Minibinder variants against a Bradyrhizobium DUF982 domain-containing protein

Target, the DUF982 domain-containing protein: MIGEHFDTRTRINMELALDRICRNRPDGESHDFRRAIAENIIRCALTGRTRLGQLVDAGERAVVQMRTERKSA

Starting binder: MSKKTIKAFREFLKGNKKKFERELGMNFDEMLEKYGEHKGVRRLIEVIASEYLKIKRNGKSGNYSPEKRIADKKALMNSFEDLIEAVKLL

Structure prediction before any mutation:
């Protein structure tokens, strides 16, 4: 999936962003959490926002949103 | 990383050394000592070296449109800035 749509630099940035978001978090090892964050990072990259800082920001926003949605459900 | 990759990156860095050192507070040798084993850092250095060498090869061919050259140089600088950002995040 990622290799089909993104150049090498973008793929590296996406991996770094995902690892940064998941590092040092209680739920960072959860497969479901990691997949959800990755989906948000991918969505950001598809809009052309492929710089590392942009991707990290998208991941951080996704964490906040997931916490809000879980509380509401 | 190969000696060829390091040599190419150092050539690229000749014109960008001030930005590198200002942004990171260290020179390239110091950065490699601290972070040279980090997979993401190594891969970004390899991408930058490859992009730099591609621009040099295309410049020699005489079949390198100004538009393509501008785009390739922009991609190279984006990769360089992402390397800087990656190191800052570590």
């Amino acid at each position: 999936m990622i290799g089909e749509h993104f150049d090498t630099r973008t793929r590296i940035n996406m991996e770094l962003a995902l690892d940064r978001i998941c590092r040092n978090r209680p739920d960072g090892e959860s497969h479901d959490f990691r997949r959800a964050i990755a989906e948000n990072i991918i969505r950001c990259a598809l809009t052309g926002r492929t710089r590392l800082g942009q991707l990290v920001d998208a991941g951080e926003r996704a964490v906040v949103q997931m916490r809000t949605e879980r509380k509401s459900a | 990383m190969s000696k060829k990759t390091i040599k190419a990156f150092r050539e690229f860095l000749k014109g960008n050394k001030k930005k590198f050192e200002r942004e990171l507070g260290m020179n390239f040798d110091e950065m490699l000592e601290k972070y040279g084993e980090h997979k993401g850092v190594r891969r970004l250095i390899e991408v930058i070296a490859s992009e730099y060498l591609k621009i040099k090869r295309n410049g020699k061919s005489g079949n390198y449109s100004p538009e393509k050259r501008i785009a390739d140089k922009k991609a190279l600088m984006n990769s360089f800035e992402d390397l800087i950002e990656a190191v800052k995040l570590l």

Every structure and binding outcome here was computed rather than measured.

1. The first candidate was R43E/L44R, in binder helix 3. Both original residues rested against target I12, and R43 formed a salt bridge with target E15 while lying near target R11. For predicted binding, the pair was very harmful. No reliable complex emerged. An acid facing E15 or a charge against hydrophobic I12 could have been responsible.

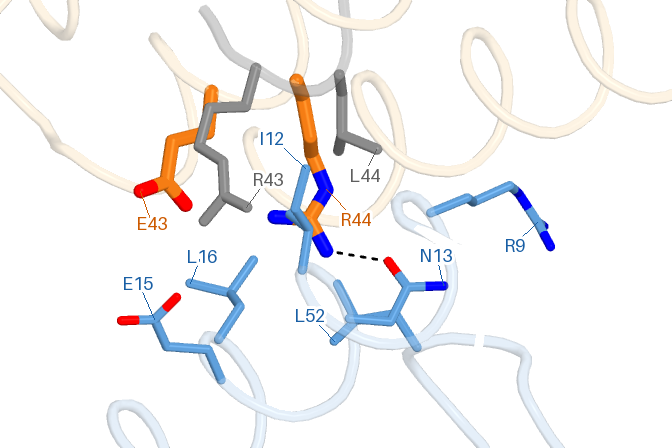
R43E/L44R near target I12, E15 and L16, with old side chains gray, new ones orange and target residues blue. These views use one predicted model apiece and draw its polar contacts as dashes; the text goes by what most predictions agree on, which may be fewer bonds.

2. A86G removed a helix 4 methyl group that grazed target L16 and L52. By the model's reckoning, the variant was a weaker binder than the current lead, still the starting design. Its placement was uncertain. Glycine may have loosened the helix or left a small hydrophobic gap.

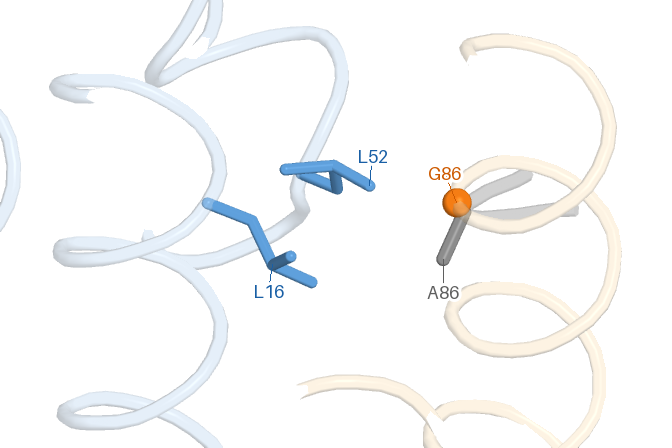
A86G beside target L16 and L52.

3. G15K added a side chain at a helix 1 position with no lasting target contact. The variant's predicted affinity was lower than the current lead's. The model could not place it confidently, and the contacts offered no explanation.

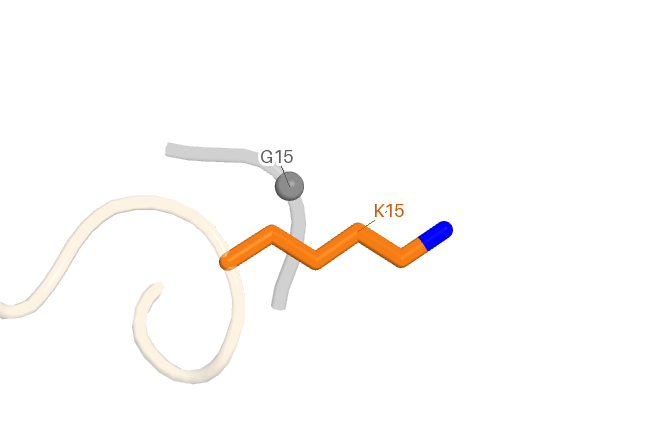
G15K, with no target residue near enough to draw.

4. R43F put an aromatic ring in place of the arginine that met target I12 and E15. The predicted binding outlook was strongly negative. No dependable pose was found. The broad, rigid ring may have fitted poorly where a flexible chain had lain against the target helix.

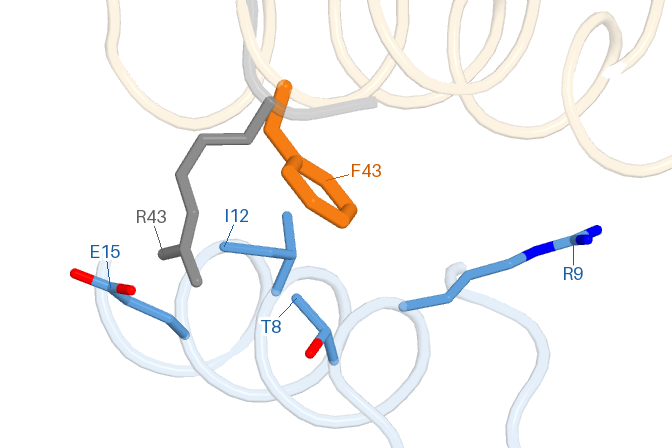
R43F near target T8, I12 and E15.

5. N78D changed a helix 4 amide lying against target R51 into an acid. Bearing this edit, the binder was predicted to bind far more strongly, and it became the current lead. D78 kept the packing and added a salt bridge to R51, while binder R43 no longer sat near the like charge of target R11. A firmer hold on R51, without added bulk, was the likely reason.

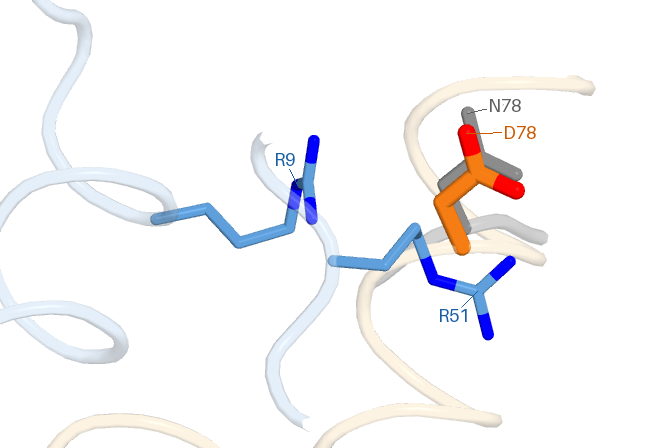
N78D beside target R9 and R51.

6. V47A/D78N/S79G altered V47, which touched target T8 from helix 3, and two helix 4 residues: D78, paired with target R51, and S79, against target R9. Looking at the three together, the computed verdict was unfavorable. A47 only brushed target I12, G79 hardly reached R9, and N78 traded the salt bridge for a hydrogen bond. Binder L44, E51 and A75 gained contacts with R9, but binder D82 lost its R9 bridge and its packing on target N13. The losses presumably outweighed the gains.

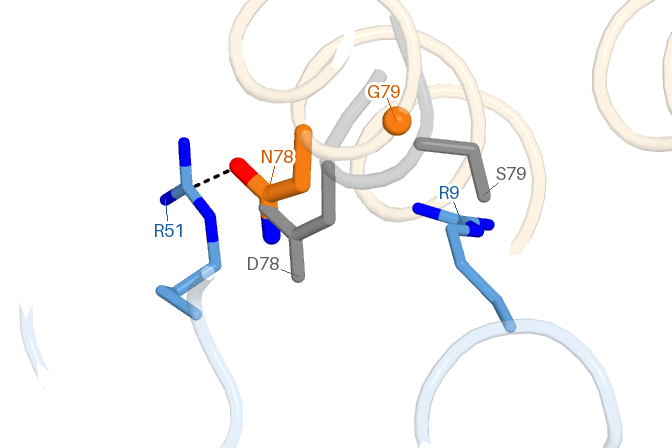
D78N/S79G beside target R9 and R51.

7. E11K/A75E changed residues in helices 1 and 4, neither in regular contact with the target. For predicted binding, the pair was beneficial, and it was carried into the current lead. E75 formed a salt bridge and a backbone hydrogen bond with target R9, despite lying near acidic target D7, and binder S79 also hydrogen-bonded to R9. K11 stayed out of contact, making E75 the likelier contributor, although neither edit was tested alone.

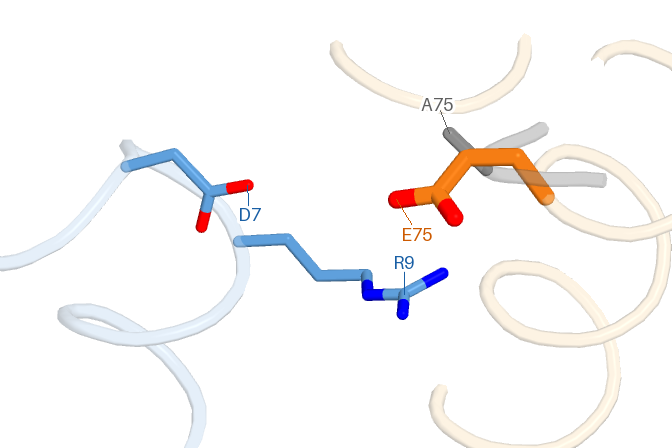
A75E near target D7 and R9.

8. R43V/D78Y/L90Q replaced the arginine on target I12 and E15, the aspartate bridging to target R51, and the terminal leucine skimming target R23. The model reckoned this candidate a stronger binder, and it became the current lead. V43 and Y78 kept the packing on I12 and R51 without the salt bridges, and Q90 remained marginal. Binder K39 and V47 gained packing on target I12 and T8, respectively, while binder D82 stopped packing against R51 and binder E75 no longer lay near target D7. Better nonpolar contact may have repaid the lost bridges, but no single edit could be credited.

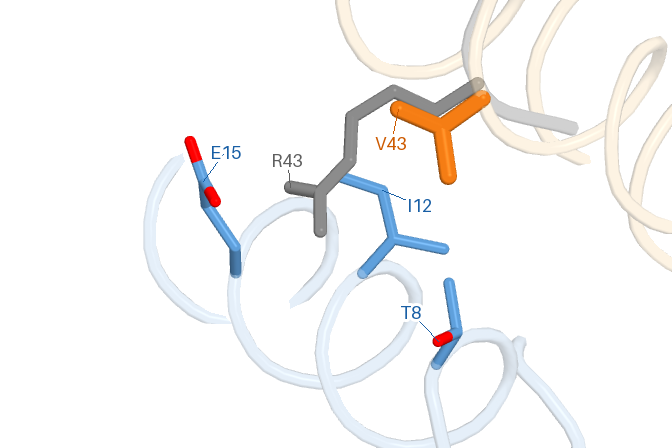
R43V near target T8, I12 and E15.

9. E81D shortened a helix 4 acid that paired with target R51. Modelled affinity seemed about the same as that of the current lead, which was retained. D81 kept the salt bridge, suggesting that the flexible arginine could reach either acid.

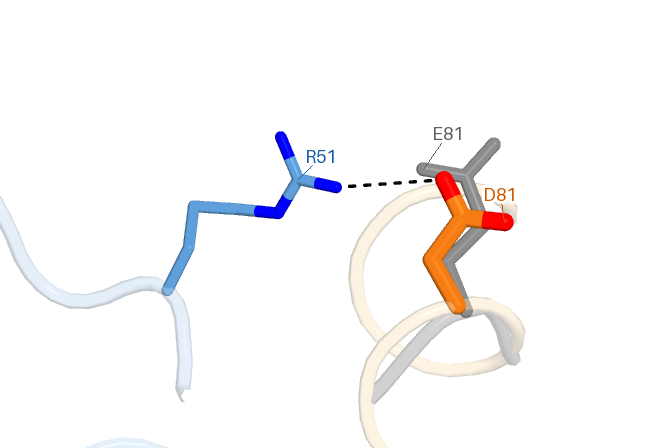
E81D beside target R51.

10. L44W/L89F/Q90G enlarged two leucines and trimmed the last residue. L44 had touched target I12, L89 had lain against target R20 and L52 with a backbone hydrogen bond to target R23, and Q90 had grazed R23. The computed outlook was strongly negative. No convincing complex formed, possibly because the rings overfilled spaces suited to leucine.

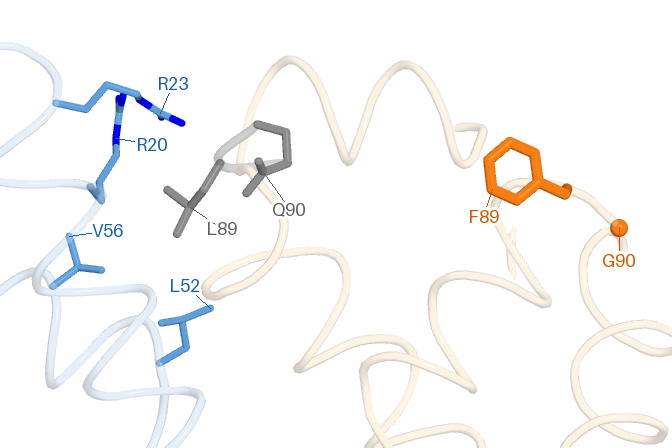
L89F/Q90G overlaid on the earlier pose, near target R20, R23, L52 and V56.

11. E81L/D82G/L89V changed three helix 4 residues. E81 had paired with target R51, and L89 had met target R20, R23 and L52. D82 had bridged target R9 and R51 and hydrogen-bonded to target N13 and the L52 backbone. With these edits, the binder was expected to bind far less strongly. Its position was unresolved. Losing the D82 network was a plausible cause, though not an isolated one.

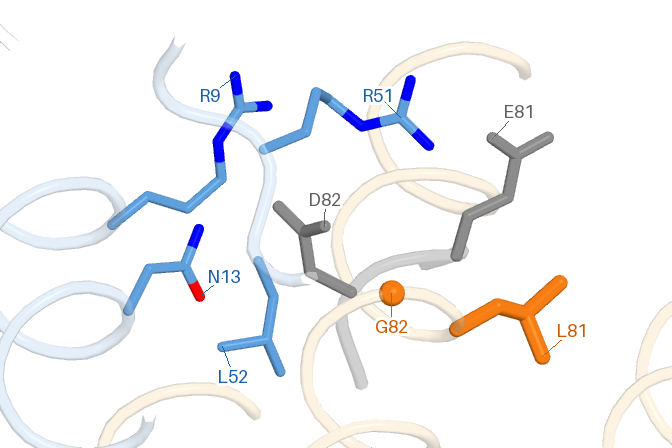
E81L/D82G overlaid on the earlier pose, near target R9, N13, R51 and L52.

12. L44I/E81V/D82Y reshaped the leucine on target I12 and replaced both acids that held target R51. For this combination, the predicted verdict was highly unfavorable. The model settled on no trustworthy arrangement. Neither valine nor tyrosine could supply a salt bridge, and the ring may have crowded the site D82 had occupied.

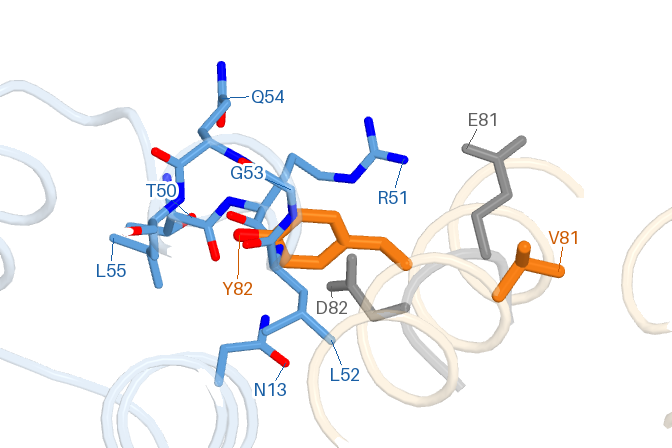
E81V/D82Y overlaid on the earlier pose, near target N13, R51 and L52.

13. Y78H/A86T/L89T edited helix 4 where Y78 lay on target R51, A86 lightly touched target L16 and L52, and L89 covered target R20 and L52. For modelled binding, the set was very harmful. New contacts could not be assigned. Threonine, being polar and branched near the backbone, may have suited neither the hydrophobic patch nor the helix.

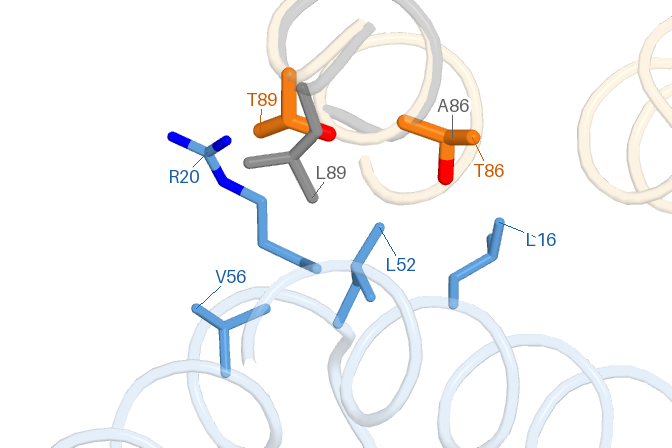
A86T/L89T overlaid on the earlier pose, near target L16, R20, L52 and V56.

14. L44F/V47Q/E81W replaced residues that contacted target I12, T8 and R51, respectively. By the model's estimate, this was a much weaker binder than the current lead. It had no reliable placement. Crowding along helix 3 and the loss of an acid beside R51 could each have contributed.

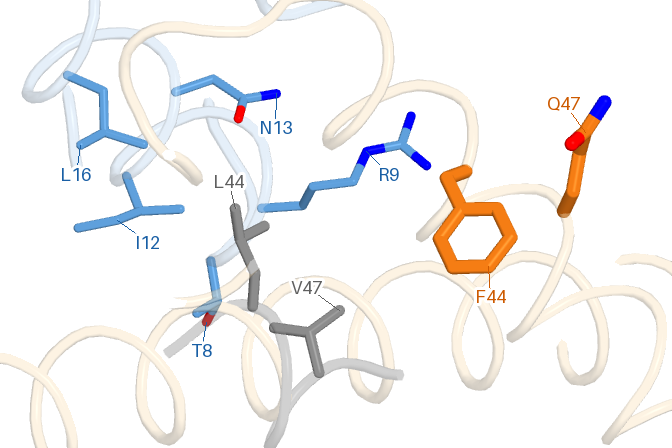
L44F/V47Q overlaid on the earlier pose, near target T8, R9, I12 and L16.

15. E81N/D82K neutralized one partner of target R51 and reversed the charge of the other, which had also held target R9, N13 and L52. Computed affinity appeared far lower than the current lead's. The bound geometry remained uncertain, but a lysine between two target arginines would probably be repelled.

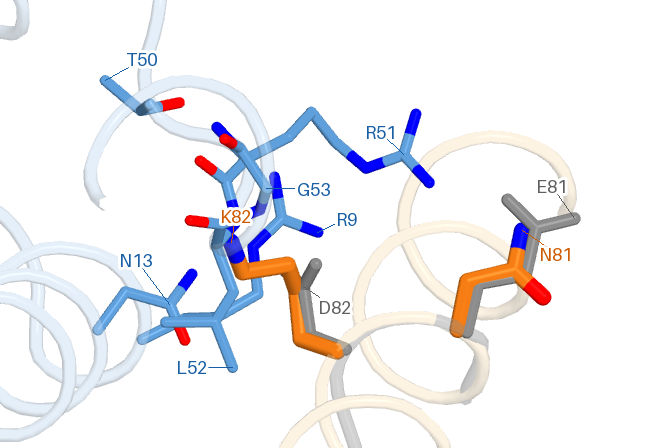
E81N/D82K overlaid on the earlier pose, near target R9, N13, R51 and L52.

16. D82N alone swapped the acid bridging target R9 and R51 for an amide of similar size. The modelled binding outlook was sharply negative. No credible pose resulted. Since asparagine retains the shape and can still hydrogen-bond, the charged carboxylate was probably what this site needed.

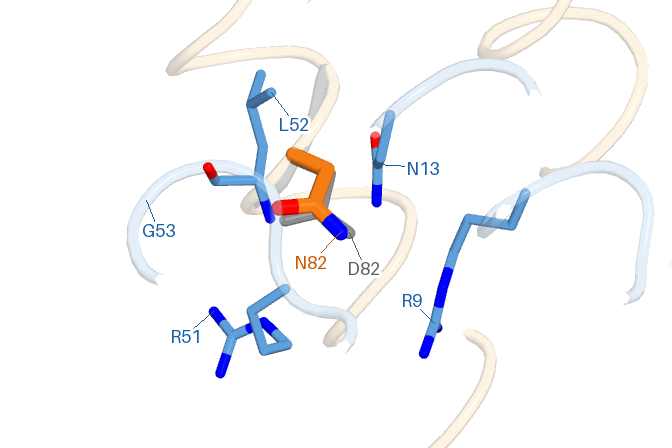
D82N overlaid on the earlier pose, near target R9, N13, R51 and L52.

17. E75S/Y78E removed the acid paired with target R9 and replaced the tyrosine resting on target R51. Carrying both edits, the binder was predicted to bind much less strongly. S75 kept only the backbone hydrogen bond to R9, E78 bridged to R9 instead of contacting R51, and binder K39 came off target I12. Moving the R9 bridge apparently did not make up for the lost packing.

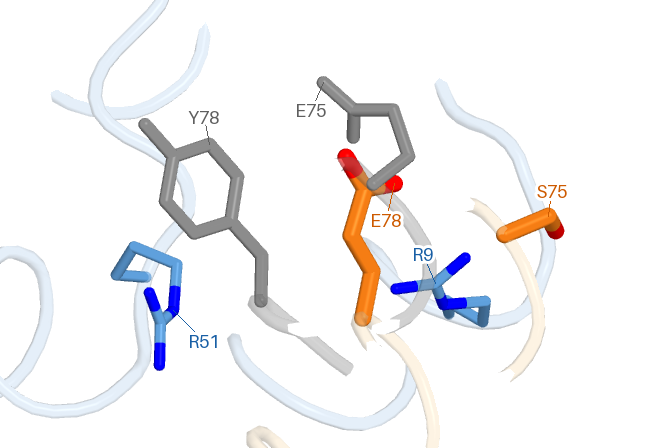
E75S/Y78E beside target R9 and R51.

18. D82S put a small hydroxyl side chain where aspartate had linked target R9, N13, R51 and L52. Looking at this single edit, the computed verdict was very unfavorable. The complex could not be modelled with confidence. Serine, short and neutral, presumably could not hold the two arginines.

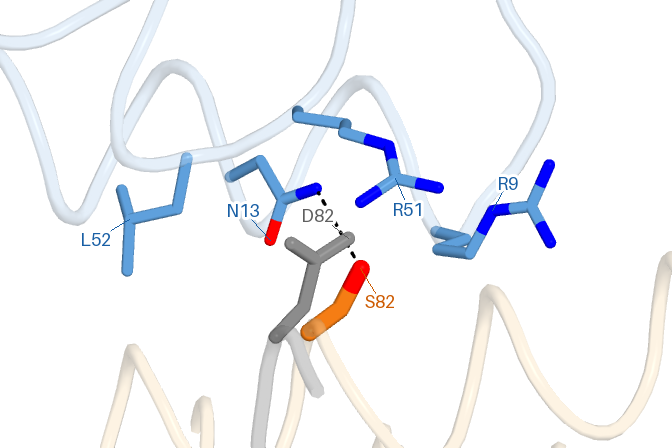
D82S near target R9, N13, R51 and L52.

19. R42Q/V43R changed a helix 3 arginine with no persistent target contact and restored arginine where valine had touched target I12. For predicted binding, the pair was harmful. Q42 stayed off the interface, while R43 touched I12 and regained its bridge to target E15. However, binder K39 lost its own E15 bridge and its I12 packing, and binder V47 left target T8. Arginine may have displaced a neighbor already serving that site.

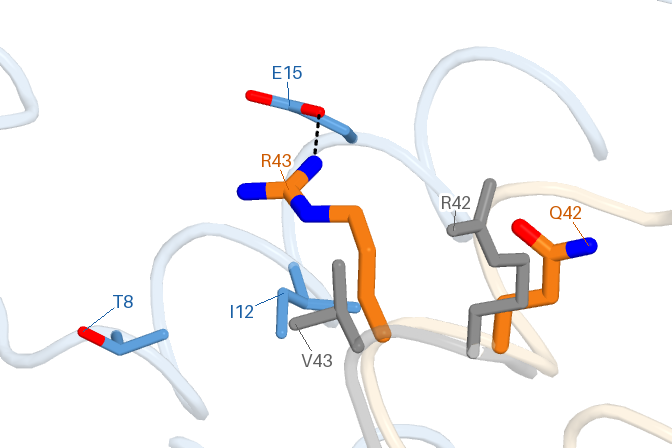
R42Q/V43R near target T8, I12 and E15.

The best design was candidate 8, which differed from the start by E11K/R43V/A75E/N78Y/L90Q. It was predicted to bind far better than the start, with a confidently modelled interface.

Final binder: MSKKTIKAFRKFLKGNKKKFERELGMNFDEMLEKYGEHKGVRVLIEVIASEYLKIKRNGKSGNYSPEKRIADKKELMYSFEDLIEAVKLQ

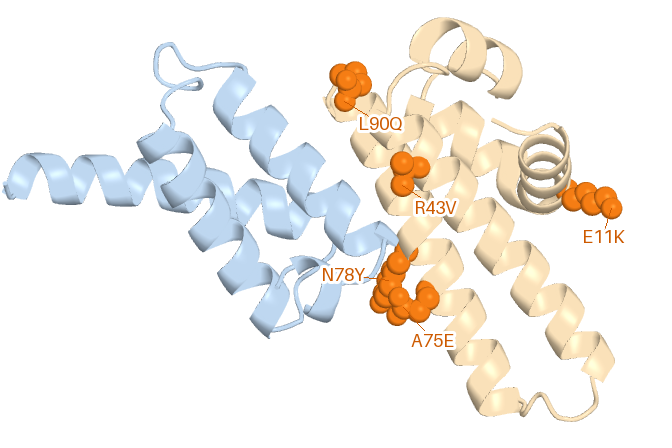
The final complex, with the target pale blue, the binder pale orange and side chains that differ from the start as orange spheres.

The predictions favored a binder that meets target R9 and R51 with acids on helix 4. Aspartate at binder position 82 was the clearest requirement, as even asparagine was heavily penalized. Around it, binder E75 and S79 held R9, and either acid at position 81 served R51. Position 78 did well with aspartate or, alongside other edits, tyrosine, both of which engaged R51.

On helix 3, the favored design set compact hydrophobic V43, L44 and V47 against target I12 and T8, leaving binder K39 to pair with target E15. Near the end of helix 4, it kept A86 and L89 beside target L52. The predictions argued against replacing binder D82, and against phenylalanine at 43, glycine at 86 and lysine at 15. Aromatic or charged residues at 44 and replacements for L89 also fared badly, though they were tested only in combination.